The binder covered a surface of prophage minor tail protein Z (GPZ), from Desulfovibrionaceae, made up of several strands and the helices and loops beside them. It was a 73-residue minibinder with an opening strand, a long loop and three helices. Everything said here about binding, structures and outcomes alike, comes from computed models rather than measurement.

Target sequence: MATYLNIDGDRLEVIAADFAGTEKQIDAACRRAVSKLVRHLKVVVLRNLSMLTGVQQSVLRNRIFVNTQNSRNIAVMWIGTYSVPLRKMNPKQTRTGVSAGGVDRAHAWIFKINGNPKEVYKRTSKAKYPILKQQVDLKTAVNLVLQADVMKAFDRKFYTYFEREMKWESNK

Starting binder sequence: MIIIISNGKYSKSLEGLPLASEIEEGKDPEADKKALRKLIKEAAKNNPDNEEAKELASLSDEEFEEFFEDIVN

Folding the sequences together gives this model.
Amino acid sequence: MATYLNIDGDRLEVIAADFAGTEKQIDAACRRAVSKLVRHLKVVVLRNLSMLTGVQQSVLRNRIFVNTQNSRNIAVMWIGTYSVPLRKMNPKQTRTGVSAGGVDRAHAWIFKINGNPKEVYKRTSKAKYPILKQQVDLKTAVNLVLQADVMKAFDRKFYTYFEREMKWESNK
Amino acid sequence: MIIIISNGKYSKSLEGLPLASEIEEGKDPEADKKALRKLIKEAAKNNPDNEEAKELASLSDEEFEEFFEDIVN
Repeated sequence: MATYLNIDGDRLEVIAADFAGTEKQIDAACRRAVSKLVRHLKVVVLRNLSMLTGVQQSVLRNRIFVNTQNSRNIAVMWIGTYSVPLRKMNPKQTRTGVSAGGVDRAHAWIFKINGNPKEVYKRTSKAKYPILKQQVDLKTAVNLVLQADVMKAFDRKFYTYFEREMKWESNK
Repeated sequence: MIIIISNGKYSKSLEGLPLASEIEEGKDPEADKKALRKLIKEAAKNNPDNEEAKELASLSDEEFEEFFEDIVN
């Protein structure tokens, strides 16, 4: 799934007019503002996903990749929304189940099946089988963070960054 | 999932970027893997100070496969 955050070019021109900016200066300021924004968005996504899901930021970090394409004056963020197995979240067997990161799973247990790493399992019923590998779903949390926190951070931060970059351009 | 930040007035063509319909995570892991590898290689080329991107871009096919499997498993 791809989400597009569109910069309002008319608003850039209004801001730039206060600085008597040339097209070259506006282009440079936009490139730098986009770069600062995407780095900030990565921080926002890591923090808010971790808070919502209980998955540690260190576990989530390898699923978020940022790239700027200066020749196109764009930035791209890739977010891997594959579920996170509890085995990766420092799981600990407790009296009532398994605790991993900020997640507790009642009646779960840590077990090694030959040929596989240790995993956290839980039964689907009172029957001995089947058993299910315990994971944390990220798709719902990513959608919530995108709709609320990423969109809000974009609206609040981009034009502020752009204005600061225009001030820099006008004074150098 | 991919987030693209652009401005049609001051951004150049979006041609060649993945379409939303081409990237539906979890349904085609091979497409996800190819898209990520492309992004990493572009980041290494465009950002010479990004040591992480350079290291990941230099991985062999087998090494990158292992890296991606660690993300999805």

At the outset, the binder's strand formed backbone hydrogen bonds with the target's first strand on one side and with target A75, M77 and I79 on the other. The binder's helices lay over target F65, W78 and Y82. Each candidate carried one replacement and was compared with the working design, the best found up to that point.

## Candidate 1: E42Q

E42Q, in the binder's first helix, left predicted binding essentially unchanged. The glutamate had hydrogen-bonded to target Q69, whereas the glutamine, similar in size but uncharged, only grazed target N67 and Q69. That hydrogen bond appeared to contribute little, and the starting sequence remained the working design.

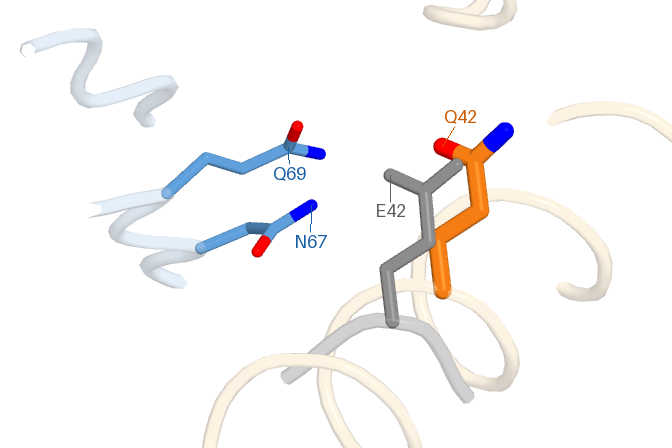
E42Q is shown beside target N67 and Q69, with the old side chain gray, the new one orange and target residues blue. In every panel, a dashed line is a polar contact in that particular model; only those that persist from model to model count as bonds in the text.

## Candidate 2: I2F

Predicted affinity rose with I2F, in the binder's strand. The isoleucine had rested against target W78. Phenylalanine kept that contact and the backbone hydrogen bonds to target M1 and T3, and also reached target A2 and V76. Its broad ring probably covered this nonpolar patch more fully. I2F entered the working design.

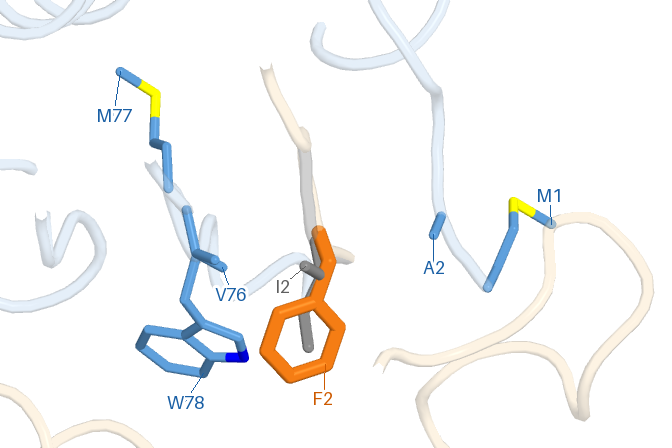
I2F is shown with target M1, A2, V76, M77 and W78.

## Candidate 3: A43L

A43L, in the first helix, was predicted to diminish binding sharply. The alanine had sat against target N67; with leucine there, the binder could no longer be placed reliably on the target. A plausible reading is that the helix passed too close to the target strand to fit more than a small side chain. Alanine stayed.

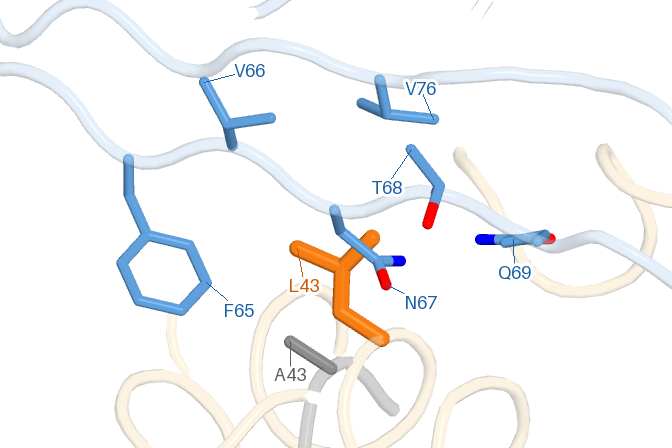
A43L, overlaid on the earlier design's pose, is shown with target F65, N67, Q69 and V76.

## Candidate 4: K12F

With K12F, in the binder's long loop, predicted binding was weaker. Residue 12 had made a backbone hydrogen bond to target R72. Phenylalanine lay against target I74 instead, and binder I5 lost its contacts with target V34 and V38. The new nonpolar contact may have come at the cost of how the loop and strand were seated. The replacement was dropped.

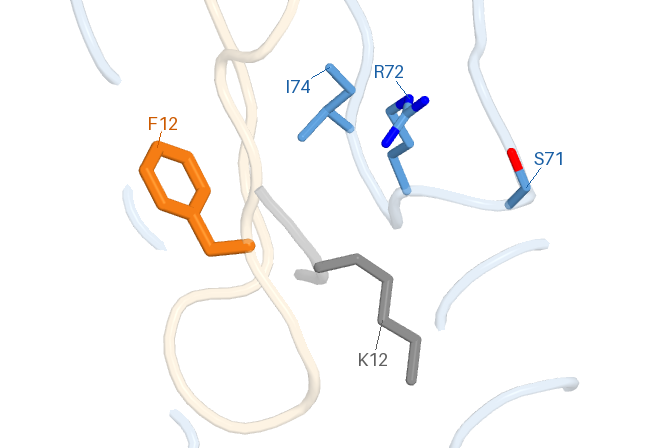
K12F is shown near target S71, R72 and I74.

## Candidate 5: E25M

Further along the loop, E25M made no appreciable difference to predicted affinity. Glutamate had hydrogen-bonded to target W78 and T81 while lying against G80, T81 and Y82. Methionine gave up those bonds but nestled against target W78, I79, G80 and Y82. Nonpolar packing seemed to offset the lost polar contacts, and the working design kept E25.

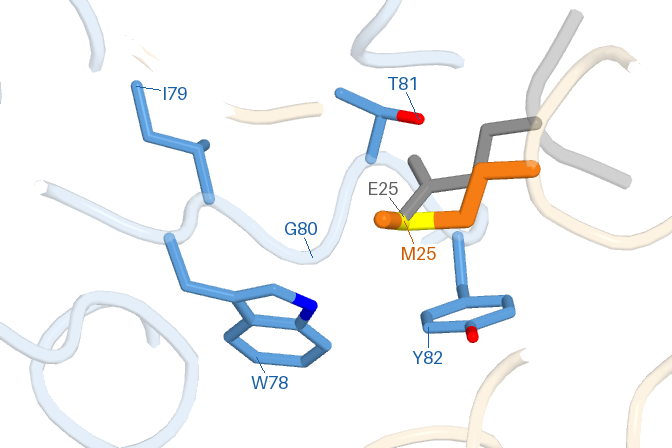
E25M is shown with target W78, I79, G80, T81 and Y82.

## Candidate 6: D32E

The modelled interface improved with D32E, in the first helix. Aspartate had hydrogen-bonded to target Y82. Glutamate, with the same charge and one more methylene group, hydrogen-bonded to both target W78 and Y82 and packed against their rings. The extra reach probably let it bridge these aromatic residues, each of which carries a hydrogen-bond donor. D32E joined I2F in the working design.

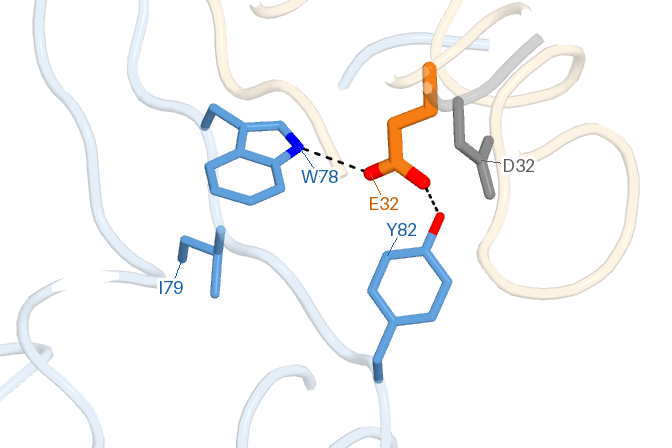
D32E is shown with target W78, I79 and Y82.

## Candidate 7: L39F

Predicted binding held steady with L39F, also in the first helix. Leucine had touched target F65, N67 and V76, and phenylalanine added V66 and W78. Meanwhile, binder E32 lost its hydrogen bond to target W78 and its packing against Y82, so gains and losses may have cancelled. Leucine was retained.

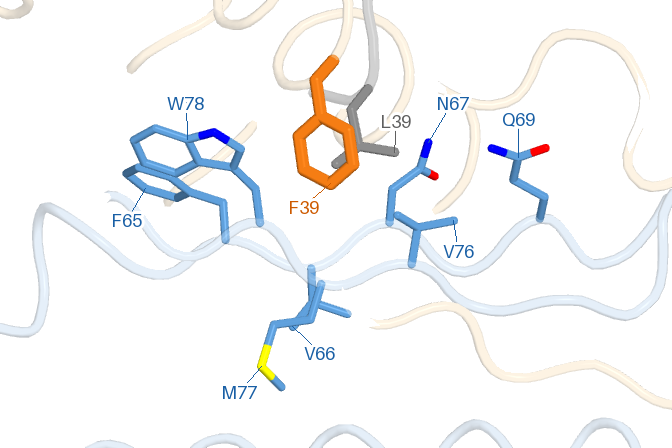
L39F is shown with target F65, V66, N67, V76 and W78.

## Candidate 8: I3D

I3D, in the binder's strand, made predicted affinity fall steeply. Isoleucine had sat among target L5, M77, I79 and L146, with its backbone hydrogen-bonded to M77. With aspartate, the binder shifted: the new residue only brushed target I74, A75 and V76, and binder M1 lost its hold on target I79, V142 and L146. Burying a charge among nonpolar side chains is costly, which probably explained the displacement. The candidate was set aside.

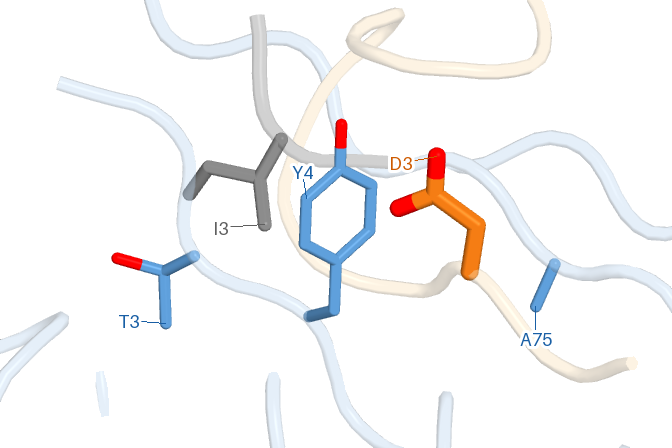
I3D is shown near target T3, Y4 and A75, with the old binder overlaid on the new pose.

## Candidate 9: N7V

N7V, at the end of the binder's strand, was predicted to boost binding. Asparagine had touched target I7 and hydrogen-bonded to its backbone. Valine lost that bond but packed against target I7, C30 and F158, while binder S6 and G8 gained hydrogen bonds to target N6, and G8 also to I7. Valine favors strand geometry and nonpolar surroundings, and both properties may have helped. The working design now carried I2F, D32E and N7V.

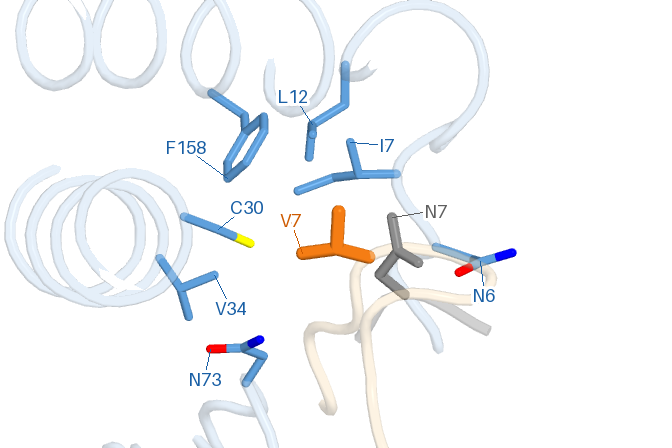
N7V is shown with target N6, I7, C30 and F158.

## Candidate 10: F68H

The modelled interface deteriorated with F68H, in the binder's third helix. Phenylalanine had leaned on target Y82, but histidine made no persistent contact with the target. Its smaller, more polar ring was probably a poorer partner for the tyrosine. F68 was kept.

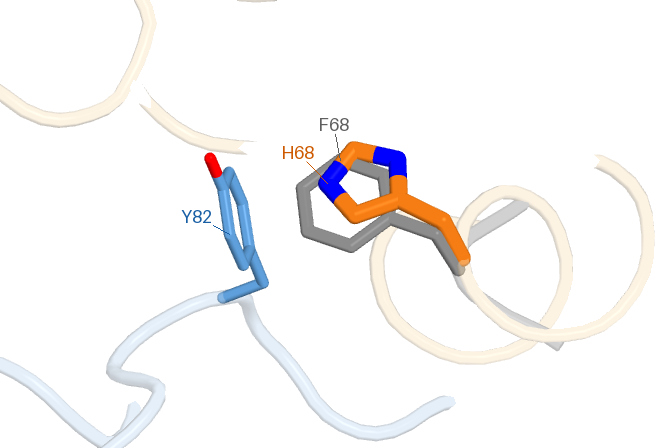
F68H is shown beside target Y82.

## Candidate 11: F2H

Back in the strand, F2H decreased predicted affinity. Histidine preserved phenylalanine's backbone bonds to target M1 and T3 and its packing against A2 and W78, so the contacts at this position did not explain the result. Binder E32 and E42 did lose hydrogen bonds to target W78 and Q69, respectively. Together with the earlier gain over isoleucine, this suggested a preference for a large nonpolar ring, and F2 stayed.

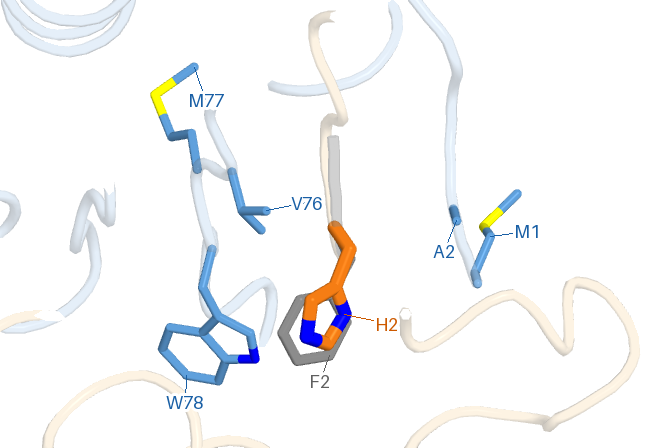
F2H is shown with target M1, A2, V76, M77 and W78.

## Candidate 12: L39Q

L39Q, in the first helix, neither raised nor lowered predicted affinity appreciably. Leucine had been lying against target F65, V66, N67 and V76; glutamine kept the V76 contact and hydrogen-bonded to N67. With leucine, phenylalanine and glutamine all faring alike, this partly polar site appeared tolerant. The working design was unchanged.

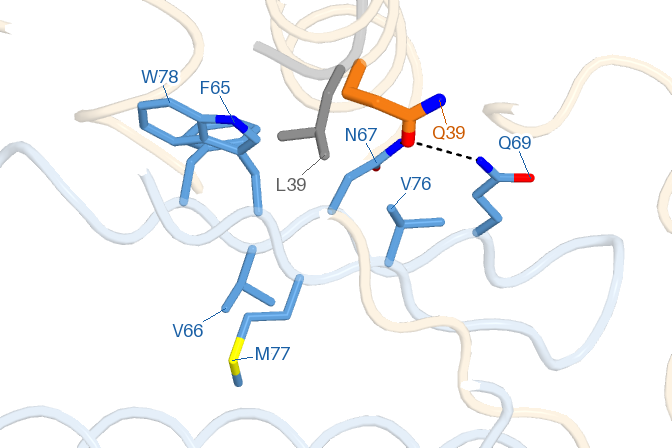
L39Q is shown with target F65, V66, N67 and V76.

## Candidate 13: V72W

Predicted binding was much weaker with V72W, in the third helix. Both valine and tryptophan touched target Y82, so the local contacts offered little explanation. Elsewhere, binder E42 and N46 lost hydrogen bonds to target N67, although binder N47 gained one. The bulky ring may have disturbed how the helices sat on the target. Valine remained.

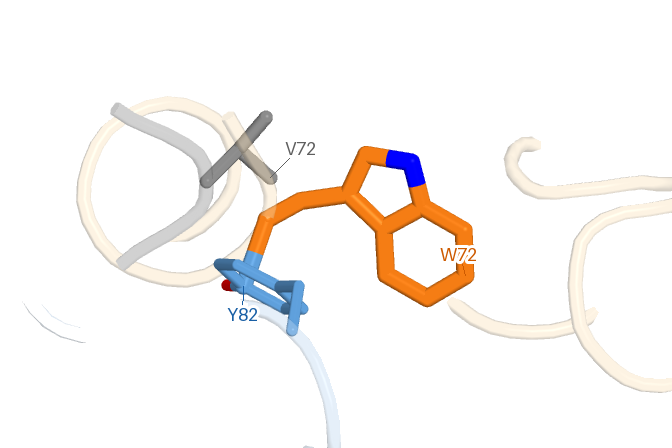
V72W is shown beside target Y82.

## Candidate 14: F68M

Predicted affinity fell with F68M, again in the third helix. Unlike phenylalanine, methionine kept no lasting contact with target Y82. Binder E32 also stopped packing against that tyrosine, and binder E25 lost contact with target T81. Since neither histidine nor methionine substituted well, the site seemed to need a ring that was both aromatic and nonpolar. F68M was not carried forward.

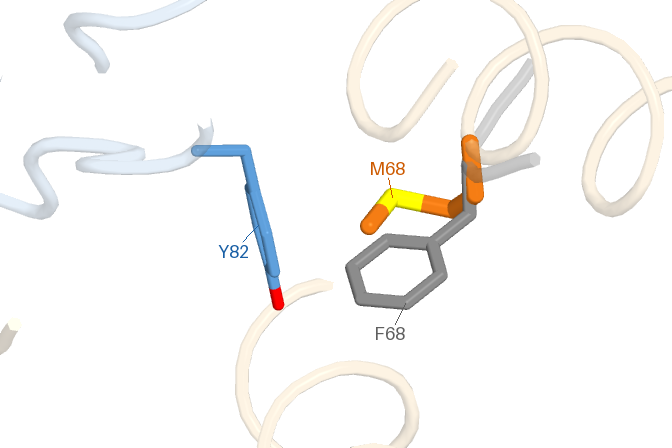
F68M is shown beside target Y82.

## Candidate 15: L19V

L19V, in the long loop, left the modelled interface about as good as before. Leucine had only skimmed target A2 and Y4, and valine only skimmed Y4. Shortening such a peripheral side chain probably removed little useful packing. The working design kept leucine.

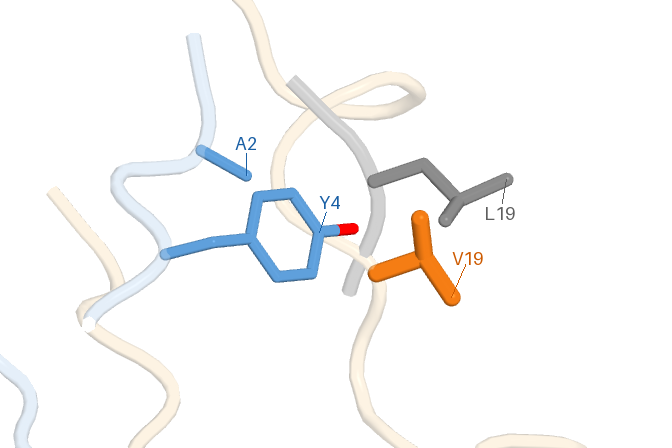
L19V is shown near target A2 and Y4.

## The resulting design

The best design overall combined I2F, D32E and N7V. Its predicted binding was far stronger than that of the starting binder, and its interface was modelled with confidence.

Final binder sequence: MFIIISVGKYSKSLEGLPLASEIEEGKDPEAEKKALRKLIKEAAKNNPDNEEAKELASLSDEEFEEFFEDIVN

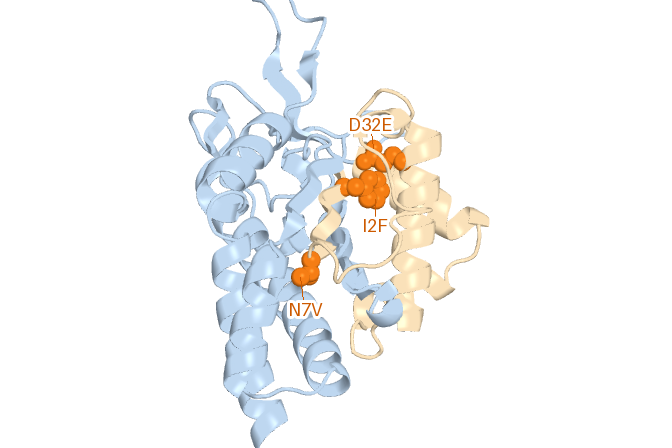
The whole final complex is shown with the target pale blue, the binder pale orange and the side chains that differ from the start as orange spheres.

## What this target wants from a binder

The predictions favored a binder strand held by backbone hydrogen bonds on both sides and anchored by nonpolar side chains. That meant phenylalanine at binder position 2 against target A2 and W78, isoleucine at 3 among target L5, M77, I79 and L146, and valine at 7 against target I7, C30 and F158. Around target W78 and Y82, they favored glutamate at binder position 32, long enough to bond to both, with phenylalanine at 68 and a compact valine at 72 against the tyrosine.

Binder positions 19, 25, 39 and 42 tolerated the replacements tried, without predicted gain. The models argued most strongly against a negative charge at binder position 3 and added bulk at 43 or 72. They also disfavored histidine at 2, histidine or methionine at 68, and phenylalanine at 12, where lysine's backbone bond to target R72 appeared worth preserving.